# Mutating a nanobody against a DUF309 protein

The target is a DUF309 domain-containing protein from a Leptospiraceae bacterium.

Target sequence: MQGGDQSPIPRPSPFELERFARAINAQQFYEAHEILEEAWIALGRPRPSFVQGLVQLAAGLEQLKRNNTFGARTLTQRGLENCSLDPSGLPGPAYRFLQEMKEYAEAGFQGPYPEIRHETSSD

Starting nanobody, numbered sequentially: QVQLVESGGGLVQAGGSLRLSCAASGIGLHILNMAWYRQDPGKQRALVARIGSLGDTDYDDSVKGRFTISRDNAKNTVHLQMNSLKPEDTAVYYCNAGLLPPSSDYWGQGTQVTVSS

Here is the predicted structure of the unmutated complex.
């Protein structure tokens, strides 16, 4: 198969992204982390990568659930940076989630956990 | 490698206009807070204008009504439209991008704006 084509940037499948979103929305952050960590490994552990970024955000939410706010902020910062350094392939709902995570961290993780919302939501 | 590159500076007469541009490479601007700072010799950089990732803007009082910050996420650029320029607007202007304080700030190299009488 190896041709001279310009290969697309490696991405998780839409199925993997939907499983991640469902896990995040169910506050199953450890499971969400595992779903995309497995995908990231299968993609060859690219760096920087929005996949790794999303894995780090899930890990940050898990640390917050375990009352480790300092670890949550560190992972959130890393995750948002990875998503910014590798922005191609991010789906629309992921961008809104990133913005919500950024605002959540800026507010000191106050209020309900961010969710990944369907495209039909208005603000 | 992340780069922010400013352009559009130069010499202009008082009352004139300039449009500064900041082009980013190696990083997407979509979720970043973007800003323009100015630096006078011997002073710390001072905020001129900012635009958040959601499009919210804020301006230093000295430039309100004269300067407009805007972003074009599709072109990965930020702009500062500078109208009704005054000699006191003379400074080096820097583009800044940030995620979460206090970390992850990126800076351009600066562009000189000189406003003559």
């Amino acid at each position: 198969m190896q041709g001279g084509d310009q290969s697309p940037i490696p991405r998780p499948s839409p199925f993997e992204l939907e499983r991640f979103a469902r896990a995040i929305n169910a506050q199953q952050f450890y499971e969400a982390h595992e779903i995309l960590e497995e995908a990231w490994i299968a993609l060859g552990r690219p760096r920087p990568s929005f996949v790794q970024g999303l894995v780090q955000l899930a890990a940050g939410l898990e640390q917050l659930k375990r009352n480790n706010t300092f670890g949550a902020r560190t992972l959130t910062q890393r995750g948002l940076e990875n998503c910014s350094l590798d922005p191609s392939g991010l789906p629309g709902p992921a961008y809104r989630f990133l913005q919500e995570m950024k605002e959540y961290a800026e507010a000191g993780f106050q209020g309900p956990y961010p969710e990944i919302r369907h495209e039909t939501s208005s603000d | 490698q992340v780069q922010l590159v400013e352009s559009g500076g130069g010499l202009v007469q008082a009352g004139g206009s300039l449009r500064l541009s900041c082009a980013a490479s190696g990083i997407g601007l979509h979720i970043l807070n973007m800003a323009w700072y100015r630096q006078d010799p011997g002073k710390q950089r001072a905020l001129v204008a900012r635009i958040g990732s959601l499009g919210d803007t804020d301006y230093d009082d000295s430039v309100k009504g004269r300067f407009t910050i805007s972003r074009d996420n599709a072109k990965n650029t930020v702009h500062l439209q500078m109208n009704s320029l005054k000699p006191e607007d003379t400074a080096v202007y820097y583009c800044n991008a940030g995620l979460l304080p206090p970390s992850s700030d990126y800076w351009g190299q600066g562009t000189q704006v000189t406003v003559s009488s």

None of these binders has been made or tested; all structures and binding effects are predictions.

## Isoleucine 27 to serine, histidine 30 to tryptophan

Problem: Would these CDR1 mutations strengthen the binder's grip?

Solution: No, the predicted grip weakens. In the starting binder, Ile27 rests against the target's Ser84 and Leu85, and His30 against its Tyr95. The mutant has no reliable pose. Serine gives up nonpolar surface and tryptophan adds bulk, so either could be responsible.

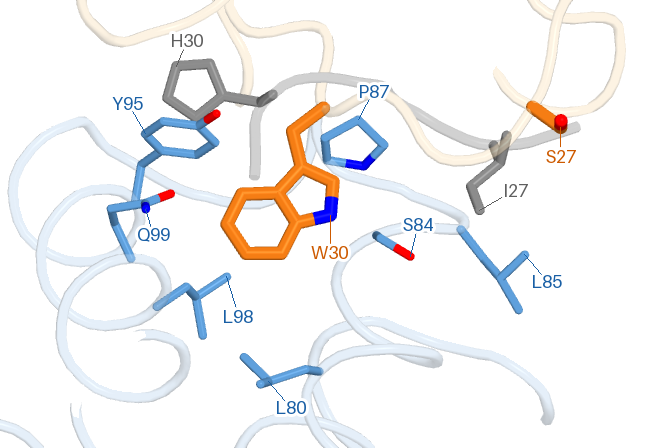
Isoleucine 27 to serine and histidine 30 to tryptophan near target Ser84, Leu85 and Tyr95, with old side chains gray, new ones orange and target residues blue. In every panel, a dashed line is a polar contact in that particular model; the text follows the consensus of the predictions, so the two can differ.

## Aspartate 105 to glutamate

Problem: With only this CDR3 mutation, would binding remain the same?

Solution: No, it is predicted to increase, and the mutation is kept. Glutamate carries the same charge on a longer side chain. Neither residue touches the target consistently, so the contacts leave the gain unexplained.

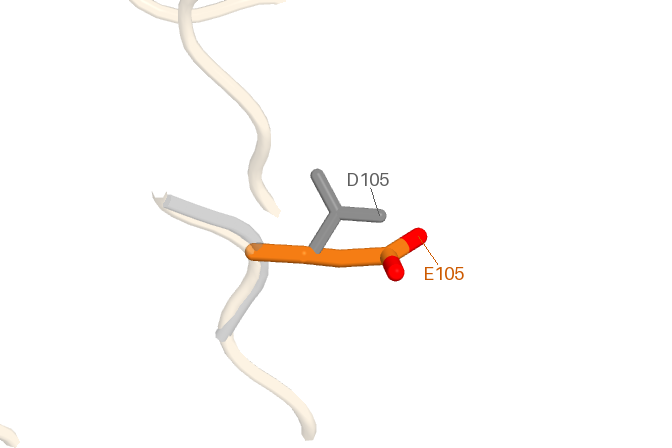
Aspartate 105 to glutamate, with no target residue close enough to draw.

## Proline 101 to leucine

Problem: Any binding penalty from this CDR3 mutation?

Solution: None; it brings a large predicted bonus and is carried forward. Leu101 keeps proline's backbone hydrogen bond to target Arg73, adds one to target Glu106, and lies against that glutamate. Unlike proline, leucine has a backbone NH to donate, which may explain the new bond.

Elsewhere, binder Asn33 gains a hydrogen bond to Glu106, and binder Ser53 bonds to target Gln99 and touches Lys102. Binder Ser104 loses its bond to target Gln77.

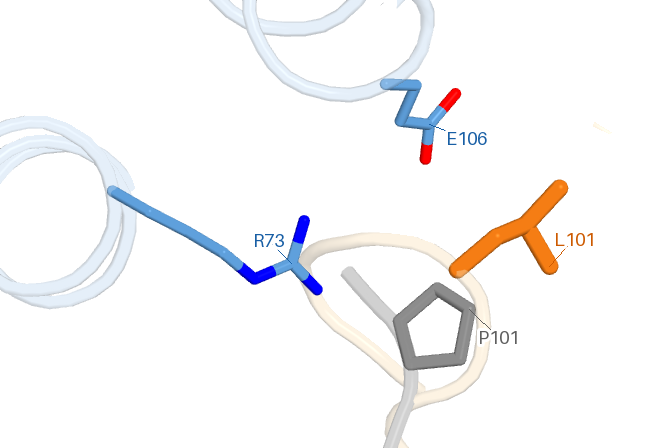
Proline 101 to leucine beside target Arg73 and Glu106.

## Proline 102 to tryptophan, glutamate 105 to glutamine

Problem: Would these CDR3 mutations tighten the grip?

Solution: No, the predicted grip is far weaker, with no dependable pose. In the best design so far, binder Pro102 only grazes target Arg73, while Glu105 now hydrogen-bonds to target Gln77. Glutamine could still form such a bond, so losing proline's rigidity is a plausible cause, but neither mutation is isolated.

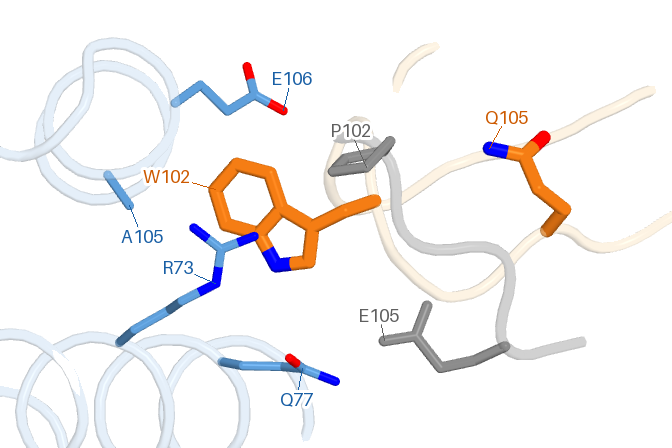
Proline 102 to tryptophan and glutamate 105 to glutamine near target Arg73 and Gln77.

## Leucine 100 to methionine, leucine 101 to tyrosine

Problem: If only these CDR3 residues changed, would binding stay the same?

Solution: No, it is expected to fall sharply. Binder Leu100 nestles among target Arg73, Gln77, Leu80, Lys102, Ala105 and Glu106; methionine loses Arg73 and Leu80. Tyr101 keeps the backbone bond to Arg73 but lets go of Glu106.

Binder Asn33 also loses Glu106, Ser53 loses Lys102, and Leu99 loses Gln77. Binder Ser104 gains a hydrogen bond to target Glu81, apparently too little to compensate.

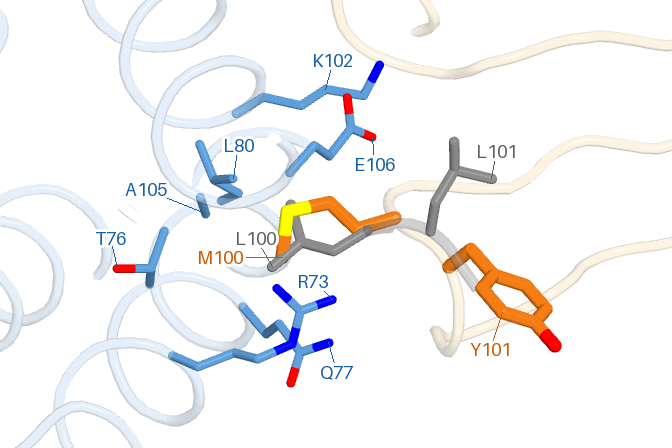
Leucine 100 to methionine and leucine 101 to tyrosine near target Arg73, Leu80 and Glu106.

## Isoleucine 27 to leucine, isoleucine 31 to valine

Problem: Do these CDR1 mutations carry a binding penalty?

Solution: Yes, a heavy predicted one, and the pose becomes uncertain. Binder Ile27 sits on target Ser84 and Leu85. Ile31 lies against target Leu80, Tyr95, Leu98 and Gln99, its backbone bonded to Lys102. Valine might underfill that largely hydrophobic patch, though this pair cannot show it.

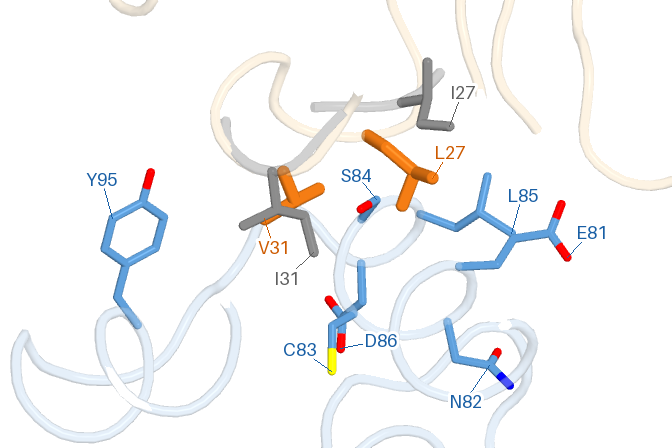
Isoleucine 27 to leucine and isoleucine 31 to valine, overlaid on the earlier pose near target Ser84, Leu85 and Tyr95.

## Isoleucine 27 to leucine

Problem: Would this mutation alone strengthen the grip?

Solution: No, it greatly weakens predicted binding, leaving no trustworthy pose. Leucine matches isoleucine in size but branches farther from the backbone, so shape probably matters against target Ser84 and Leu85. This mutation could account for the previous loss, leaving valine's effect at binder position 31 unknown.

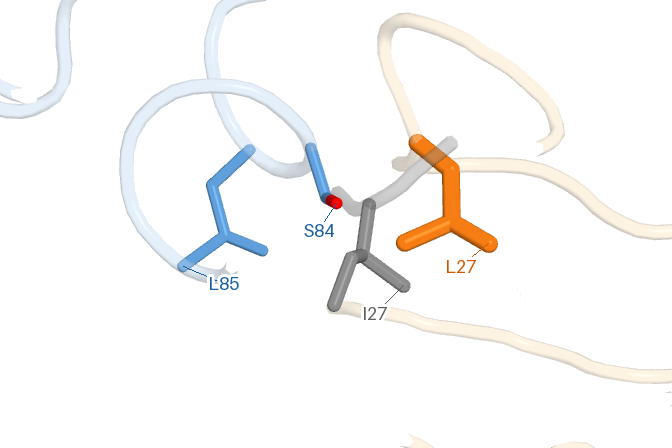
Isoleucine 27 to leucine beside target Ser84 and Leu85.

## Tyrosine 106 to valine

Problem: Would binding be unchanged by this CDR3 mutation?

Solution: No, the prediction drops steeply and no clear pose emerges. Binder Tyr106 hydrogen-bonds to target Glu81. Valine's short side chain has no hydroxyl, so losing that bond, or the ring's support of the loop, is a likely cause.

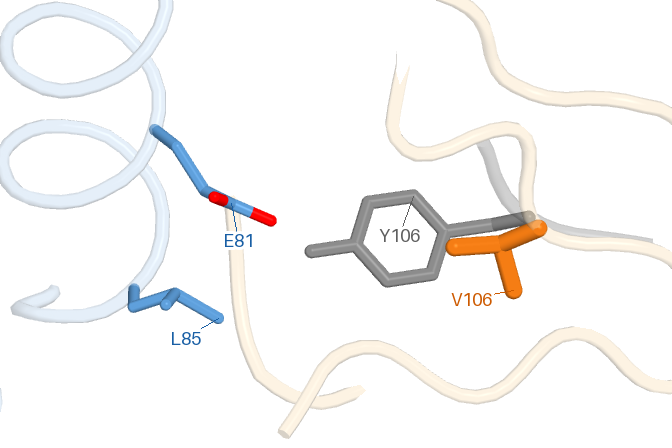
Tyrosine 106 to valine, overlaid on the earlier pose near target Glu81 and Leu85.

## Leucine 32 to isoleucine, leucine 101 to aspartate

Problem: Is there a binding cost to this pair?

Solution: Yes, a large predicted cost, with no credible pose. Binder Leu32 in CDR1 only brushes target Ser84 and Lys102, whereas Leu101 lies against Glu106. Aspartate there could repel the glutamate, although the mutation at 32 may contribute.

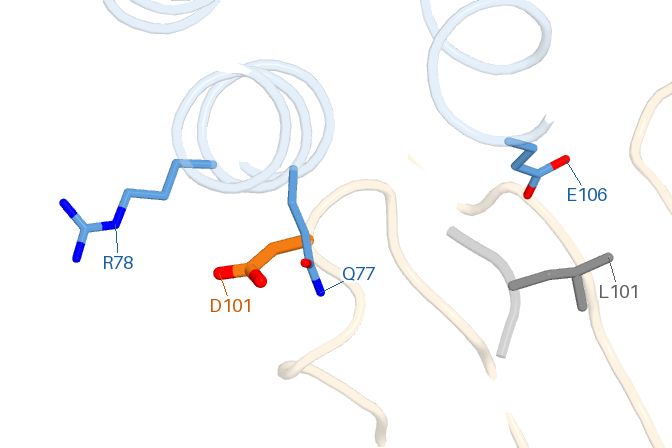
Leucine 101 to aspartate, overlaid on the earlier pose near target Gln77, Arg78 and Glu106.

## Serine 53 to glycine, leucine 100 to lysine

Problem: Would these mutations improve the binder's hold?

Solution: No, the modelled hold is much weaker and the pose unresolved. Glycine removes the CDR2 side chain at binder position 53, which meets target Gln99 and Lys102. Lysine brings a positive charge into Leu100's snug site, near target Arg73 and Lys102. Either could be damaging.

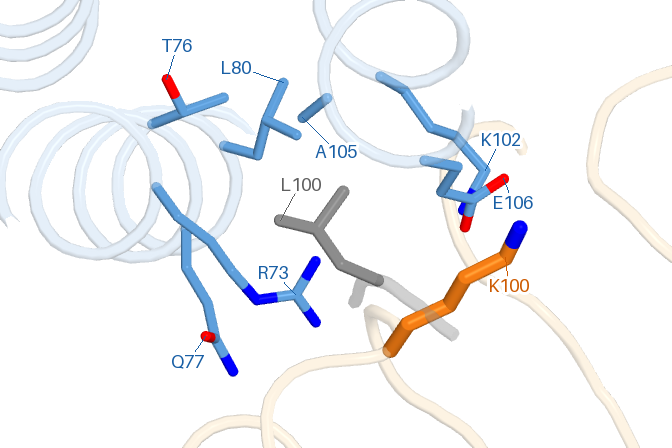
Leucine 100 to lysine, overlaid on the earlier pose near target Arg73, Leu80 and Lys102.

## Isoleucine 27 to leucine, leucine 100 to histidine

Problem: With just these differences, would binding hold steady?

Solution: No, it is predicted to decrease greatly, without a settled pose. Histidine's polar ring may suit target Leu80 and Ala105 less well than leucine does. However, binder Leu27 causes a large loss alone, so histidine's effect cannot be read here.

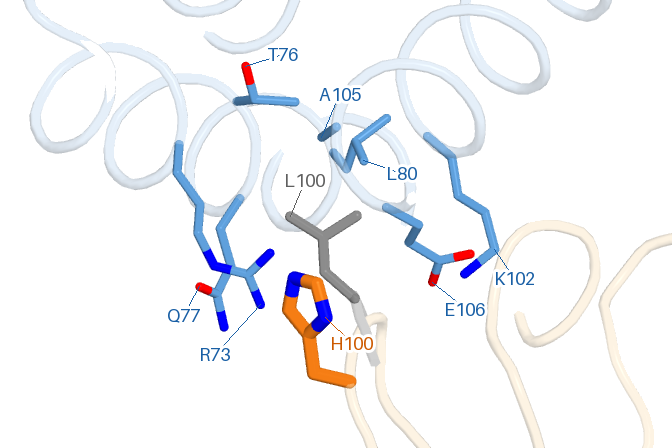
Leucine 100 to histidine, overlaid on the earlier pose near target Gln77, Leu80 and Ala105.

## Glycine 28 to alanine, leucine 99 to valine

Problem: Any penalty from these mutations in CDR1 and CDR3?

Solution: None; the predicted bonus is large, and both are kept. Binder Ala28 preserves the backbone-to-backbone hydrogen bond with target Ser84 and adds contact with Pro87, while binder His30 gains target Leu90. Val99 retains leucine's contacts with target Gln77, Leu80 and Glu81, and its backbone bond to Lys102.

Alanine's methyl group may seat CDR1 better against the target's loop, and valine may stiffen CDR3, but the credit cannot be divided.

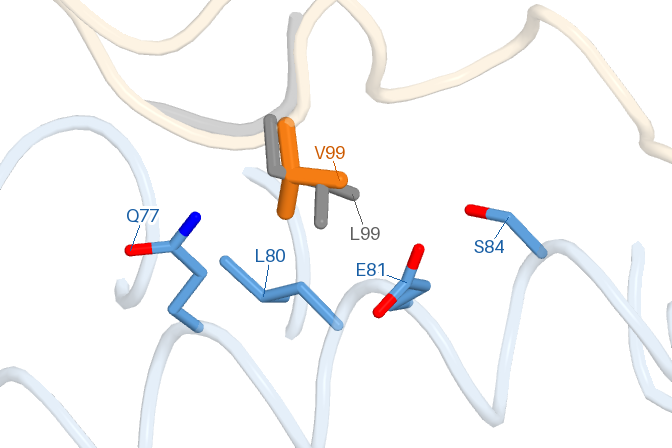
Leucine 99 to valine beside target Gln77, Leu80, Glu81 and Ser84.

## Glycine 26 to leucine, asparagine 33 to tyrosine

Problem: Would these CDR1 mutations strengthen the grip?

Solution: No, predicted binding is far weaker, with no convincing pose. Binder Gly26 scarcely meets target Leu85, but Asn33 hydrogen-bonds to target Lys102 and Glu106. Tyrosine may be too long to replace that small amide, or leucine may distort the loop.

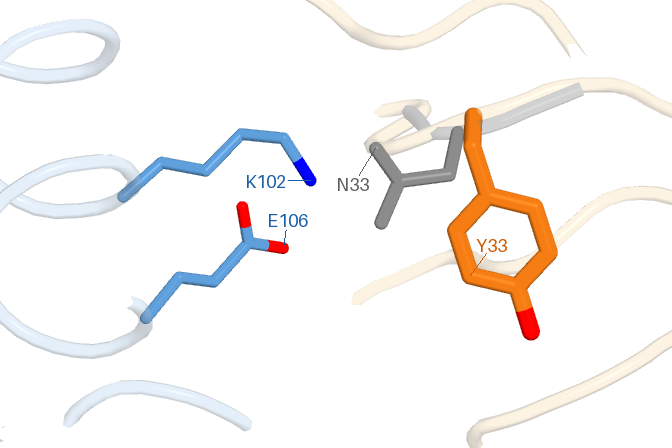
Asparagine 33 to tyrosine, overlaid on the earlier pose near target Lys102 and Glu106.

## Isoleucine 27 to histidine

Problem: If this were the only difference, would binding remain the same?

Solution: No, a large decrease is predicted, and the pose is doubtful. A flat, polar ring replaces the branched hydrocarbon against target Ser84 and Leu85. Together with the leucine result, this suggests the site needs isoleucine's particular shape.

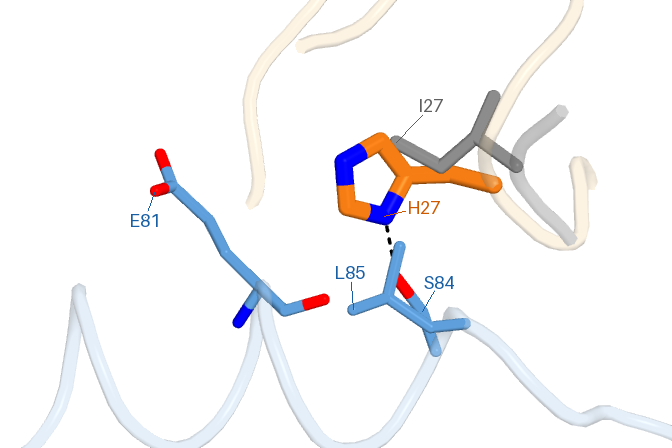
Isoleucine 27 to histidine near target Glu81, Ser84 and Leu85.

## Serine 53 to arginine, glycine 98 to serine

Problem: Does binding pay a price for this pair?

Solution: Yes, a steep predicted one, with no reliable pose. Binder Ser53 bonds to target Gln99 and touches Lys102, which arginine could crowd and repel. Binder Gly98 in CDR3 only skims that lysine, but may leave too little room for a side chain. The two effects are not separated.

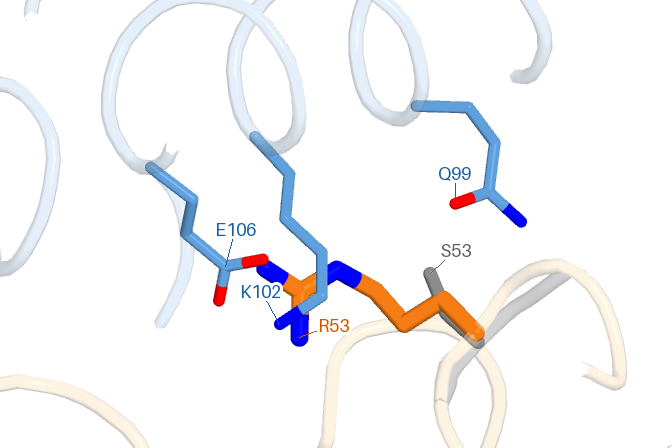
Serine 53 to arginine, overlaid on the earlier pose near target Gln99, Lys102 and Glu106.

## Histidine 30 to lysine

Problem: Would this CDR1 mutation give a firmer grip?

Solution: No, the predicted grip weakens. Binder Lys30 touches target Leu90 and Tyr95 just as histidine does, so the contacts alone do not explain the loss. A compact ring may suit this nonpolar surface better than a flexible, charged chain.

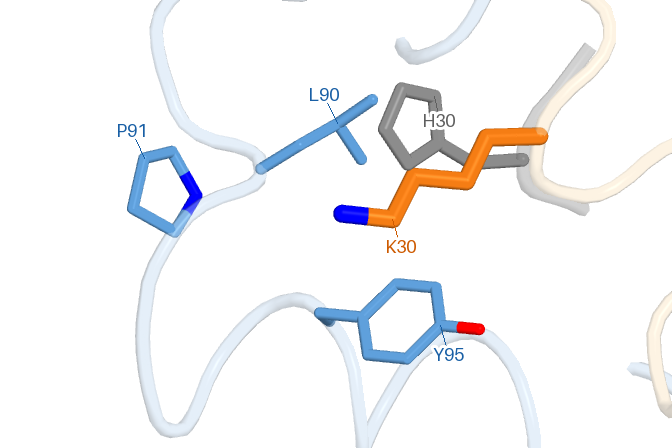
Histidine 30 to lysine near target Leu90, Pro91 and Tyr95.

## The final design

The best design overall combines glycine 28 to alanine, leucine 99 to valine, proline 101 to leucine and aspartate 105 to glutamate. It is predicted to bind far better than the start, with a confidently modelled interface.

Final sequence: QVQLVESGGGLVQAGGSLRLSCAASGIALHILNMAWYRQDPGKQRALVARIGSLGDTDYDDSVKGRFTISRDNAKNTVHLQMNSLKPEDTAVYYCNAGVLLPSSEYWGQGTQVTVSS

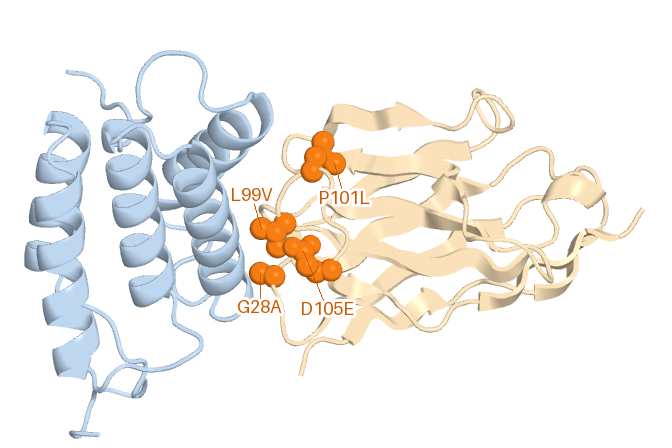
The final complex, with the target pale blue, the binder pale orange and side chains that differ from the start as orange spheres.

## What this target wants

The predictions favor compact, hydrophobic side chains against the target's helices. In the binder's CDR1, that means Ile27 on Ser84 and Leu85, and Ile31 on the patch around Leu80 and Leu98, with Ala28 and His30 reaching the target's loop. In CDR3, Val99 and Leu100 cover Gln77 and Leu80, and Leu101 offers backbone hydrogen bonds to Arg73 and Glu106. Binder Leu54 adds contact with target Gln99 and Glu103.

They also favor well-placed polar partners: binder Asn33 for target Lys102 and Glu106, Ser53 for Gln99, Tyr106 for Glu81, and Glu105 for Gln77, despite the nearby like charge of Glu81.

The clearest things to avoid in the binder are leucine or histidine at 27, lysine at 30, proline at 101 and valine at 106. Replacing Ile31, Asn33, Ser53 or Leu100 also looks risky, though that evidence comes only from paired mutations.